The target was an acetyltransferase (GNAT) family protein from Flavobacteriales.

Target sequence: MPQLIELGNKADMLEQLSIIQQLYPDYTLEIYGDLLDKMIPHNYKQLIVVENGITMGLAGFWIGTKLWCGKYLEMDNVVVHEDFRSKGIGSIMTNYLNQKAIDENCNMIALDAYTTNFGAQKFYMNHGFVPKGFHFVKYLK

Starting antibody Fv, numbered sequentially along each chain: VH: EVQLVESGGGLVKPGGSLKLSCAASGFKFREYRMSWVRQSPEKRLEWVAEVGALSDTTYYPDTLTGRFTISRDNAKNTLYLEMTSLRSEDTAMYYCASLARDESYWGQGTLVTVSA VL: DIVMTQSPSSLAVSVGEKVTMSCRSSQSVFNENQEQDLLAWFQQKPGQSPKMLIYWASNRASGVPDRFTGSGSGTDFTLTISSVQAEDLAVYYCKQRRKGITFGGGTKLEIK

All structures and binding effects described here were computed, and none was measured experimentally.

## Round 1: heavy 56 and light 97

Heavy Asp56Leu + light Arg97Lys replaced a CDR-H2 hydrogen bond donor's partner, the aspartate bonded to target Ser18, and a CDR-L3 arginine that lay against target Pro25 and formed a salt bridge with Asp26. The pair was predicted to be severely damaging, and the starting design remained the incumbent. The variant could not be placed reliably on the target. Leucine's side chain cannot hydrogen-bond and lysine lacks arginine's flat guanidinium, so either could have been responsible.

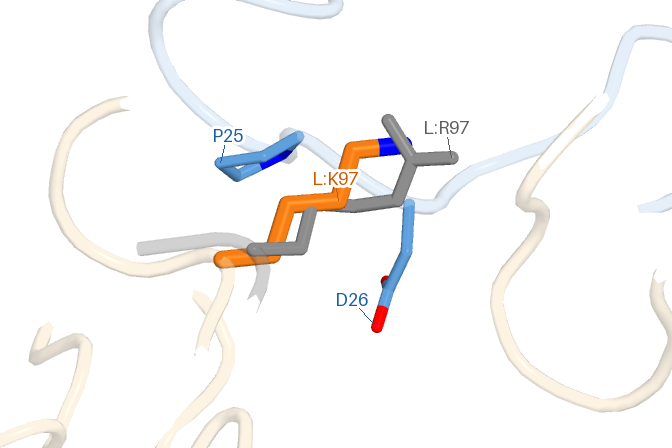
Light Arg97Lys near target Pro25 and Asp26, with the old side chain gray, the new one orange and target residues blue. Here and below, any dashes link polar atoms that lie close in one sampled model; the text counts only contacts that most of the models share.

## Round 2: heavy 57

Heavy Thr57Arg lengthened a CDR-H2 residue that only grazed target Ser18. Predicted to be advantageous, it gave a new incumbent. The arginine lay along target Ser18, Gln22 and His81, hydrogen-bonded to Gln22 and the Ser18 backbone, and formed a salt bridge with Glu82. Its reach and charge probably let it link the helix to a neighboring acidic loop.

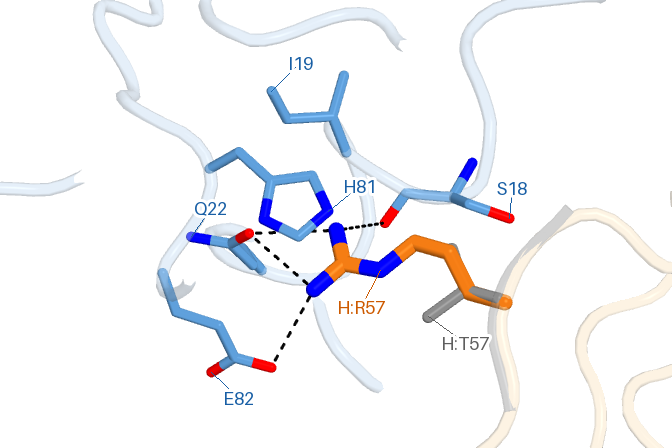
Heavy Thr57Arg with target Ser18, Gln22, His81 and Glu82.

## Round 3: heavy 57 again

Heavy Arg57Ala removed the side chain spanning target Ser18, Gln22, His81 and Glu82. This was predicted to be damaging and was not kept. Alanine merely brushed Ser18, suggesting that the earlier gain came from arginine's contacts rather than from losing threonine.

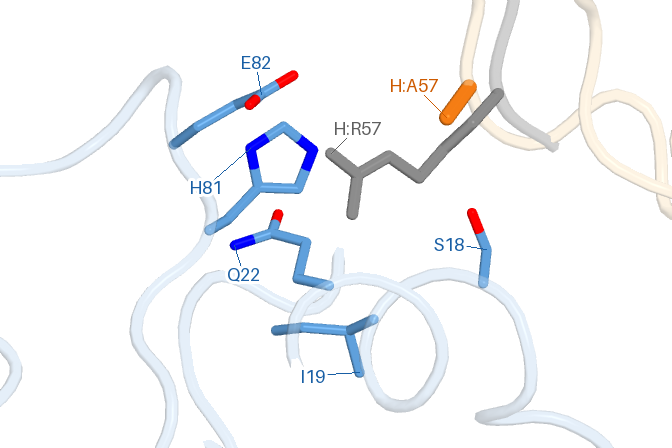
Heavy Arg57Ala with target Ser18, Gln22, His81 and Glu82.

## Round 4: light 33 and 97

In light Asn33Arg + Arg97Tyr, the CDR-L1 asparagine had touched target Leu23 and Tyr24 and bonded to the Leu23 backbone, while the arginine had met Pro25 and paired with Asp26. The incumbent stayed, as the combination was predicted to be damaging. Light Arg33 touched target Leu23, Tyr24 and Tyr114 without that hydrogen bond, and light Tyr97 only rested against Asp26. Light Glu32 and Gln34 also lost backbone hydrogen bonds. Packing apparently did not make up for the lost polar contacts.

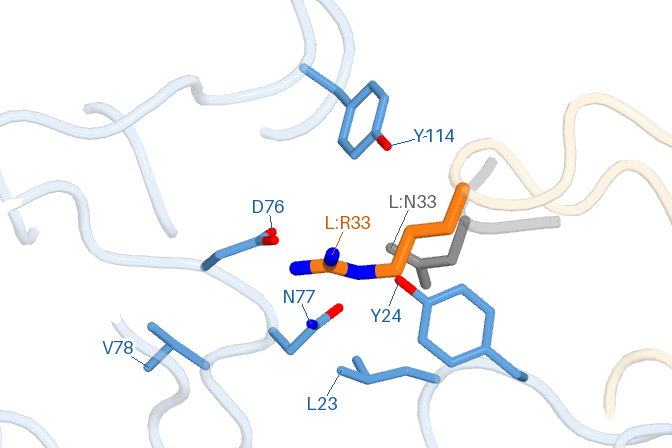
Light Asn33Arg with target Leu23, Tyr24 and Tyr114.

## Round 5: heavy 32 and 57

Heavy Tyr32Arg + Arg57Thr exchanged a CDR-H1 ring resting on target Thr28 and the arginine reaching Gln22, His81 and Glu82. The prediction was again damaging, and both were dropped. Heavy Arg32 found no lasting partner, and heavy Thr57 bonded only to target Ser18. Heavy Arg30 gained a salt bridge to target Glu15, but this seemingly could not offset the losses.

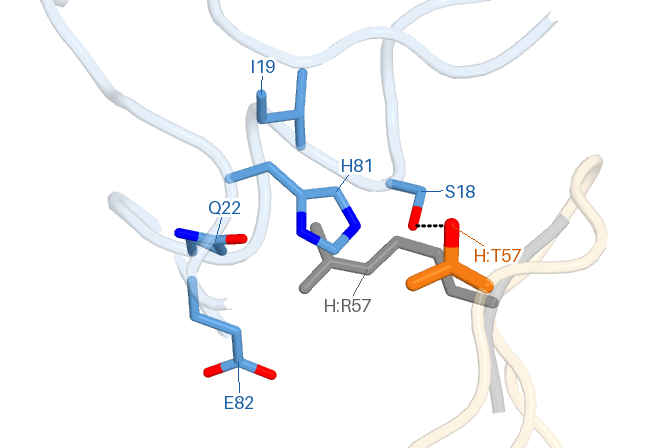
Heavy Arg57Thr with target Ser18, Gln22, His81 and Glu82.

## Round 6: heavy 53 and 55

Heavy Ala53Gln + Ser55Asp altered CDR-H2, where alanine had just reached target Leu17 and serine had no stable contact. Together they were predicted to be advantageous and entered the incumbent. Heavy Gln53 packed against target Leu17 and hydrogen-bonded to Ser18 and Gln21. Heavy Asp55 also bonded to Ser18, while heavy Asp56 let go of it. Longer polar side chains plausibly suited this helix face, although neither substitution was tested alone.

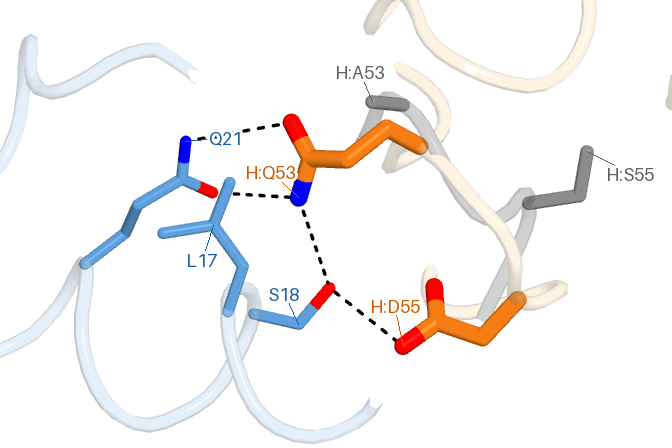
Heavy Ala53Gln + Ser55Asp with target Leu17, Ser18 and Gln21.

## Round 7: light 34

Light Gln34Glu put a charge on a CDR-L1 residue that touched target Tyr24 and Tyr27 and bonded to both the backbone and side chain of Asp26. Despite the near-identical shape, it was predicted to be severely damaging and was discarded. Glutamate kept the backbone bond and packed along target Tyr24, Pro25 and Asp26, but lost the side-chain bond. Replacing an amide donor with a carboxylate beside Asp26 probably turned attraction into repulsion.

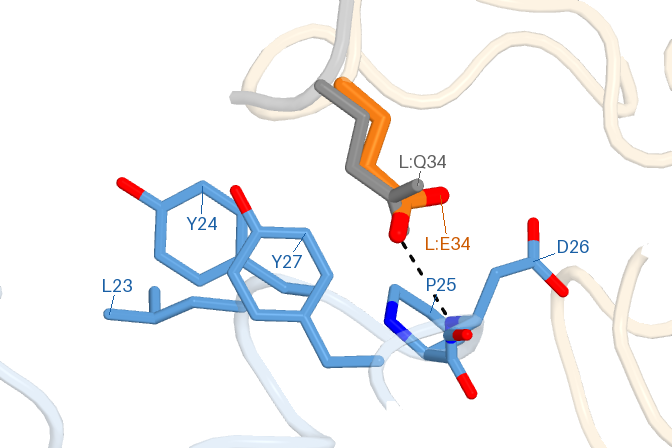
Light Gln34Glu with target Tyr24, Pro25, Asp26 and Tyr27.

## Round 8: both chains

Next came heavy Arg33Ile + Ala100Ser + light Glu32Leu + Arg97Phe. Heavy Arg33 had bonded to target Gln21 and the Pro25 backbone, and heavy Ala100 had skimmed Thr28. Light Glu32 had engaged target Tyr114, and light Arg97 had covered Pro25 and Asp26. The set was predicted to be severely damaging and was rejected. No dependable binding geometry emerged. Trading charged residues for hydrophobic ones probably suited this polar surface poorly, but no single culprit could be identified.

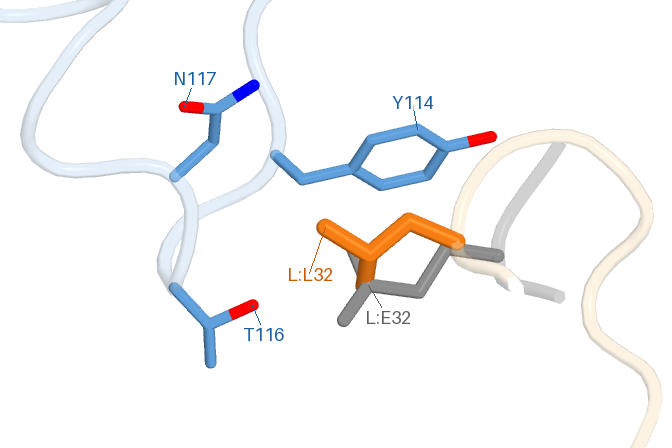
Light Glu32Leu near target Tyr114, Thr116 and Asn117.

## Round 9: CDR-H2 and light 35

Heavy Gln53Ala + Asp55Ser + Arg57Thr + light Glu35Asp restored the original CDR-H2, replacing the residues contacting target Leu17, Ser18, Gln21, Gln22, His81 and Glu82, and shortened a glutamate bonded to Tyr139. A severely damaging prediction left the incumbent in place. Light Asp35 still held target Tyr139, whereas the reverted heavy residues retained almost no contact. The reversions were the likelier cause, though light Asn33 and Gln34 also lost hydrogen bonds.

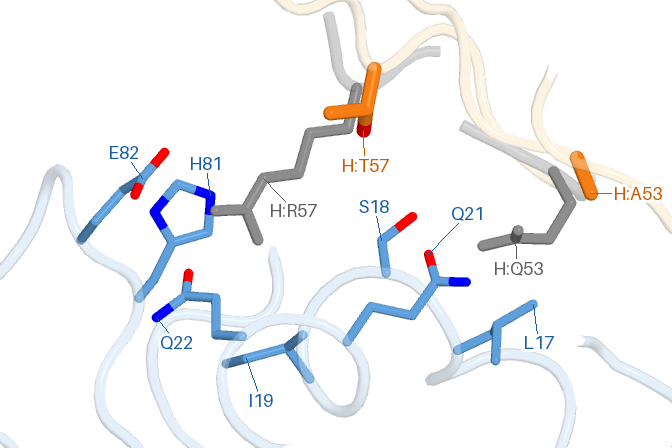
Heavy Arg57Thr + Gln53Ala with target Leu17, Ser18, Gln21, Gln22 and Glu82.

## Round 10: heavy 103 and light 34

Heavy Glu103Phe + light Gln34Glu changed a CDR-H3 residue with no persistent target contact and the glutamine bonded to target Asp26. This pair was predicted to be damaging and was not adopted. Light Glu34 again sat beside the like charge of Asp26, and heavy Phe103 made no steady contact. The penalty was smaller than in round 7, which the contacts did not clearly explain.

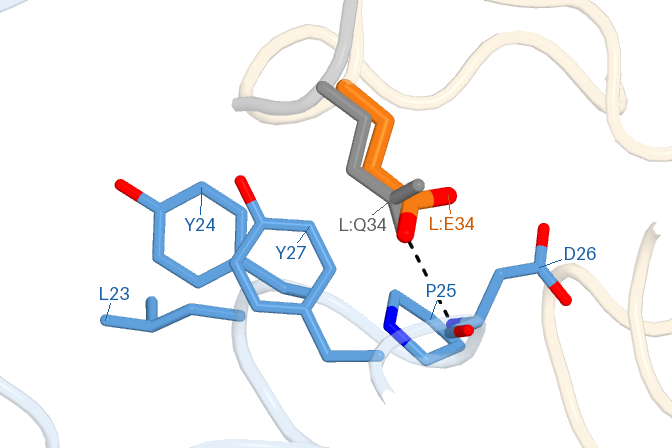
Light Gln34Glu beside target Tyr24, Pro25 and Asp26.

## Round 11: basic residues and light 34

The substitutions were heavy Arg30Ile + Arg57Lys + light Gln34Lys + Arg98His. Heavy Arg30 and light Arg98 had only grazed target Glu15 and Pro25, respectively, while heavy Arg57 had bonded to Gln22 and Glu82, and light Gln34 to Asp26. The variant was predicted to be severely damaging and was set aside. Its placement was too uncertain to assign contacts. Lysine may have matched neither arginine's nor glutamine's hydrogen-bonding geometry, but the effects were inseparable.

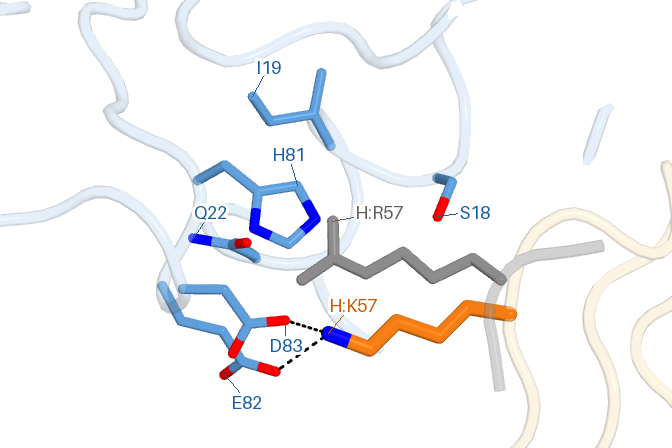
Heavy Arg57Lys near target Gln22, His81 and Glu82.

## Round 12: heavy 32 and 52, light 31 and 97

Heavy Tyr32Phe + Gly52Thr + light Asn31Asp + Arg97His followed. By then heavy Tyr32 had no steady partner, and heavy Gly52 scarcely reached target Ser18. Light Asn31 bonded to the target Leu23 backbone, and light Arg97 lay against Pro25 and Asp26. The combination was predicted to be advantageous and became the incumbent. Heavy Phe32 packed on target Thr28, heavy Thr52 on Ser18 and light Asp31 on Pro25, while light His97 hydrogen-bonded to Asp26. Heavy Glu31 gained bonds to the target Leu29 and Glu30 backbone, though heavy Arg33 lost its bond to Pro25 and heavy Asp55 its bond to Ser18. A closer overall fit seemed likely, with no substitution individually creditable.

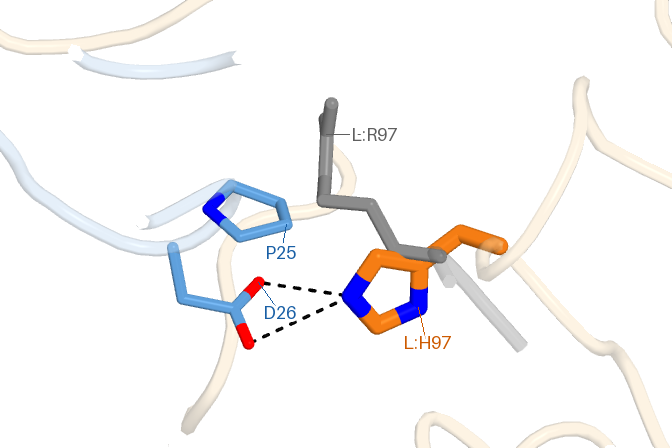
Light Arg97His with target Pro25 and Asp26.

## Round 13: heavy 31 and 54

Heavy Glu31Tyr + Leu54Ala replaced a glutamate bonded to the target Leu29 and Glu30 backbone, close to Glu30's like charge, and a leucine resting on Glu15. Severely damaging was the prediction, so the incumbent stood. Heavy Tyr31 bonded to target Glu15 and touched Leu29, heavy Ala54 lost contact, and heavy Phe32 and Thr52 lost their packing. These losses apparently outweighed any relief of repulsion.

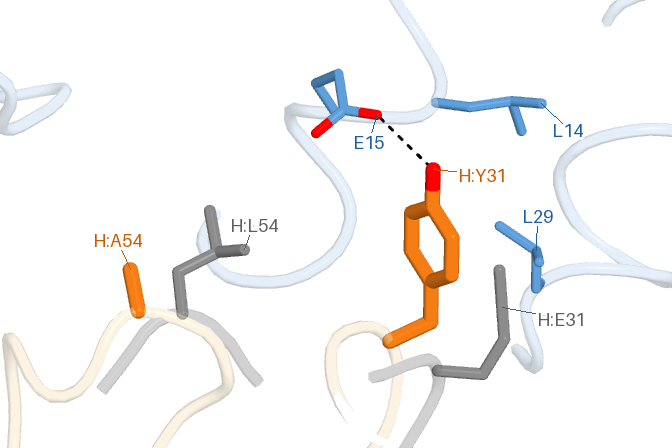
Heavy Glu31Tyr + Leu54Ala with target Leu14, Glu15 and Leu29, the old binder laid onto the new pose.

## Round 14: heavy 57 revisited

Heavy Arg57Thr alone shortened the residue now contacting target Ser18, Ile19, Gln22, His81 and Glu82. It was predicted to be damaging, and arginine was retained. Threonine only brushed Ser18, so the arginine's reach seemed to matter even in the remodeled CDR-H2.

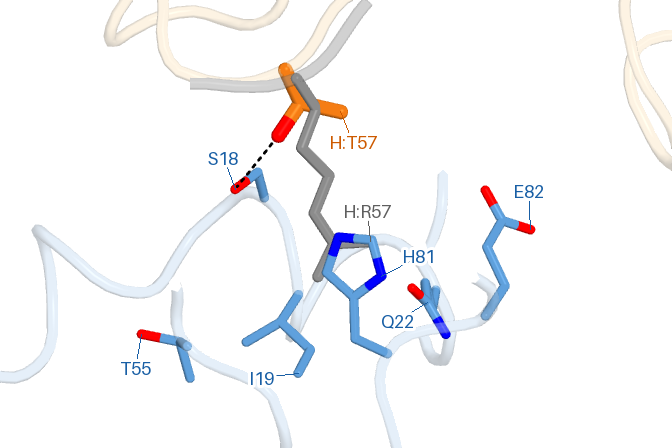
Heavy Arg57Thr with target Ser18, Ile19, Gln22, His81 and Glu82.

## Round 15: heavy 56 and 101, light 31 and 38

Heavy Asp56Ser + Arg101Val + light Asp31Gly + Leu38Trp changed residues that had bonded to target Ser18 (heavy 56), touched Asp26 (heavy 101) and flanked Pro25 (light 31 and 38). These were predicted to be severely damaging and were not carried forward. No trustworthy complex resulted. Shrinking some side chains while inserting a tryptophan may have spoiled the fit around Pro25 and Asp26.

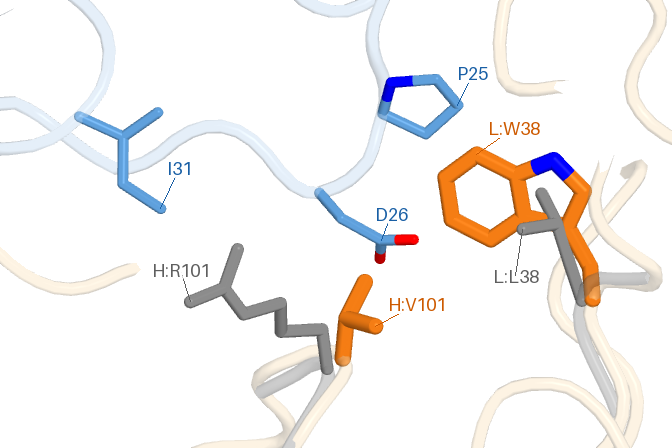
Heavy Arg101Val + light Leu38Trp near target Pro25, Asp26 and Ile31, the variant laid onto the earlier design's pose.

## What the predictions favored

The round 12 design was the best overall, with a confidently modeled interface and a large predicted gain over the start. It carried heavy Tyr32Phe + Gly52Thr + Ala53Gln + Ser55Asp + Thr57Arg + light Asn31Asp + Arg97His.

Final sequence: VH: EVQLVESGGGLVKPGGSLKLSCAASGFKFREFRMSWVRQSPEKRLEWVAEVTQLDDRTYYPDTLTGRFTISRDNAKNTLYLEMTSLRSEDTAMYYCASLARDESYWGQGTLVTVSA VL: DIVMTQSPSSLAVSVGEKVTMSCRSSQSVFDENQEQDLLAWFQQKPGQSPKMLIYWASNRASGVPDRFTGSGSGTDFTLTISSVQAEDLAVYYCKQHRKGITFGGGTKLEIK

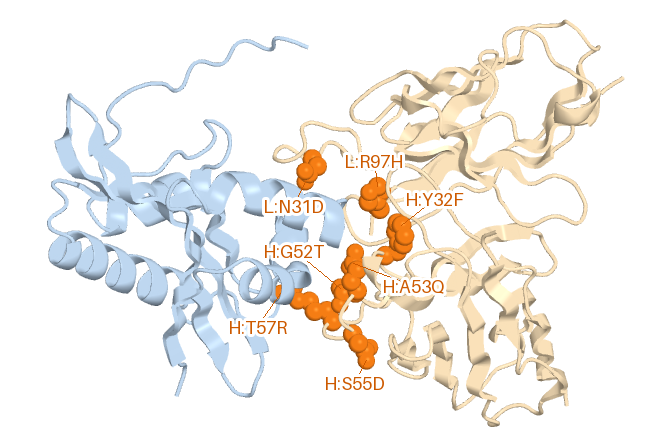
The final complex, with the target pale blue, the binder pale orange and side chains differing from the start as orange spheres.

Along the target helix carrying Ser18, Gln21 and Gln22, the predictions favored polar side chains with reach. The clearest case was arginine at heavy 57, extending to target Glu82. Glutamine at heavy 53, arginine at heavy 33 and aspartate at heavy 56 also bonded there, on less direct evidence.

Around target Asp26, they favored hydrogen-bond donors: glutamine at light 34, with histidine at light 97 and tryptophan at light 56 alongside. Light Asn33 and Glu35 engaged target Leu23, Tyr114 and Tyr139, while heavy Glu31, Phe32 and Leu54 covered Leu29, Thr28 and Glu15, respectively.

The best-supported things to avoid were a carboxylate at light 34 and a short side chain at heavy 57. Combinations that replaced polar contacts with hydrophobic residues were also consistently disfavored.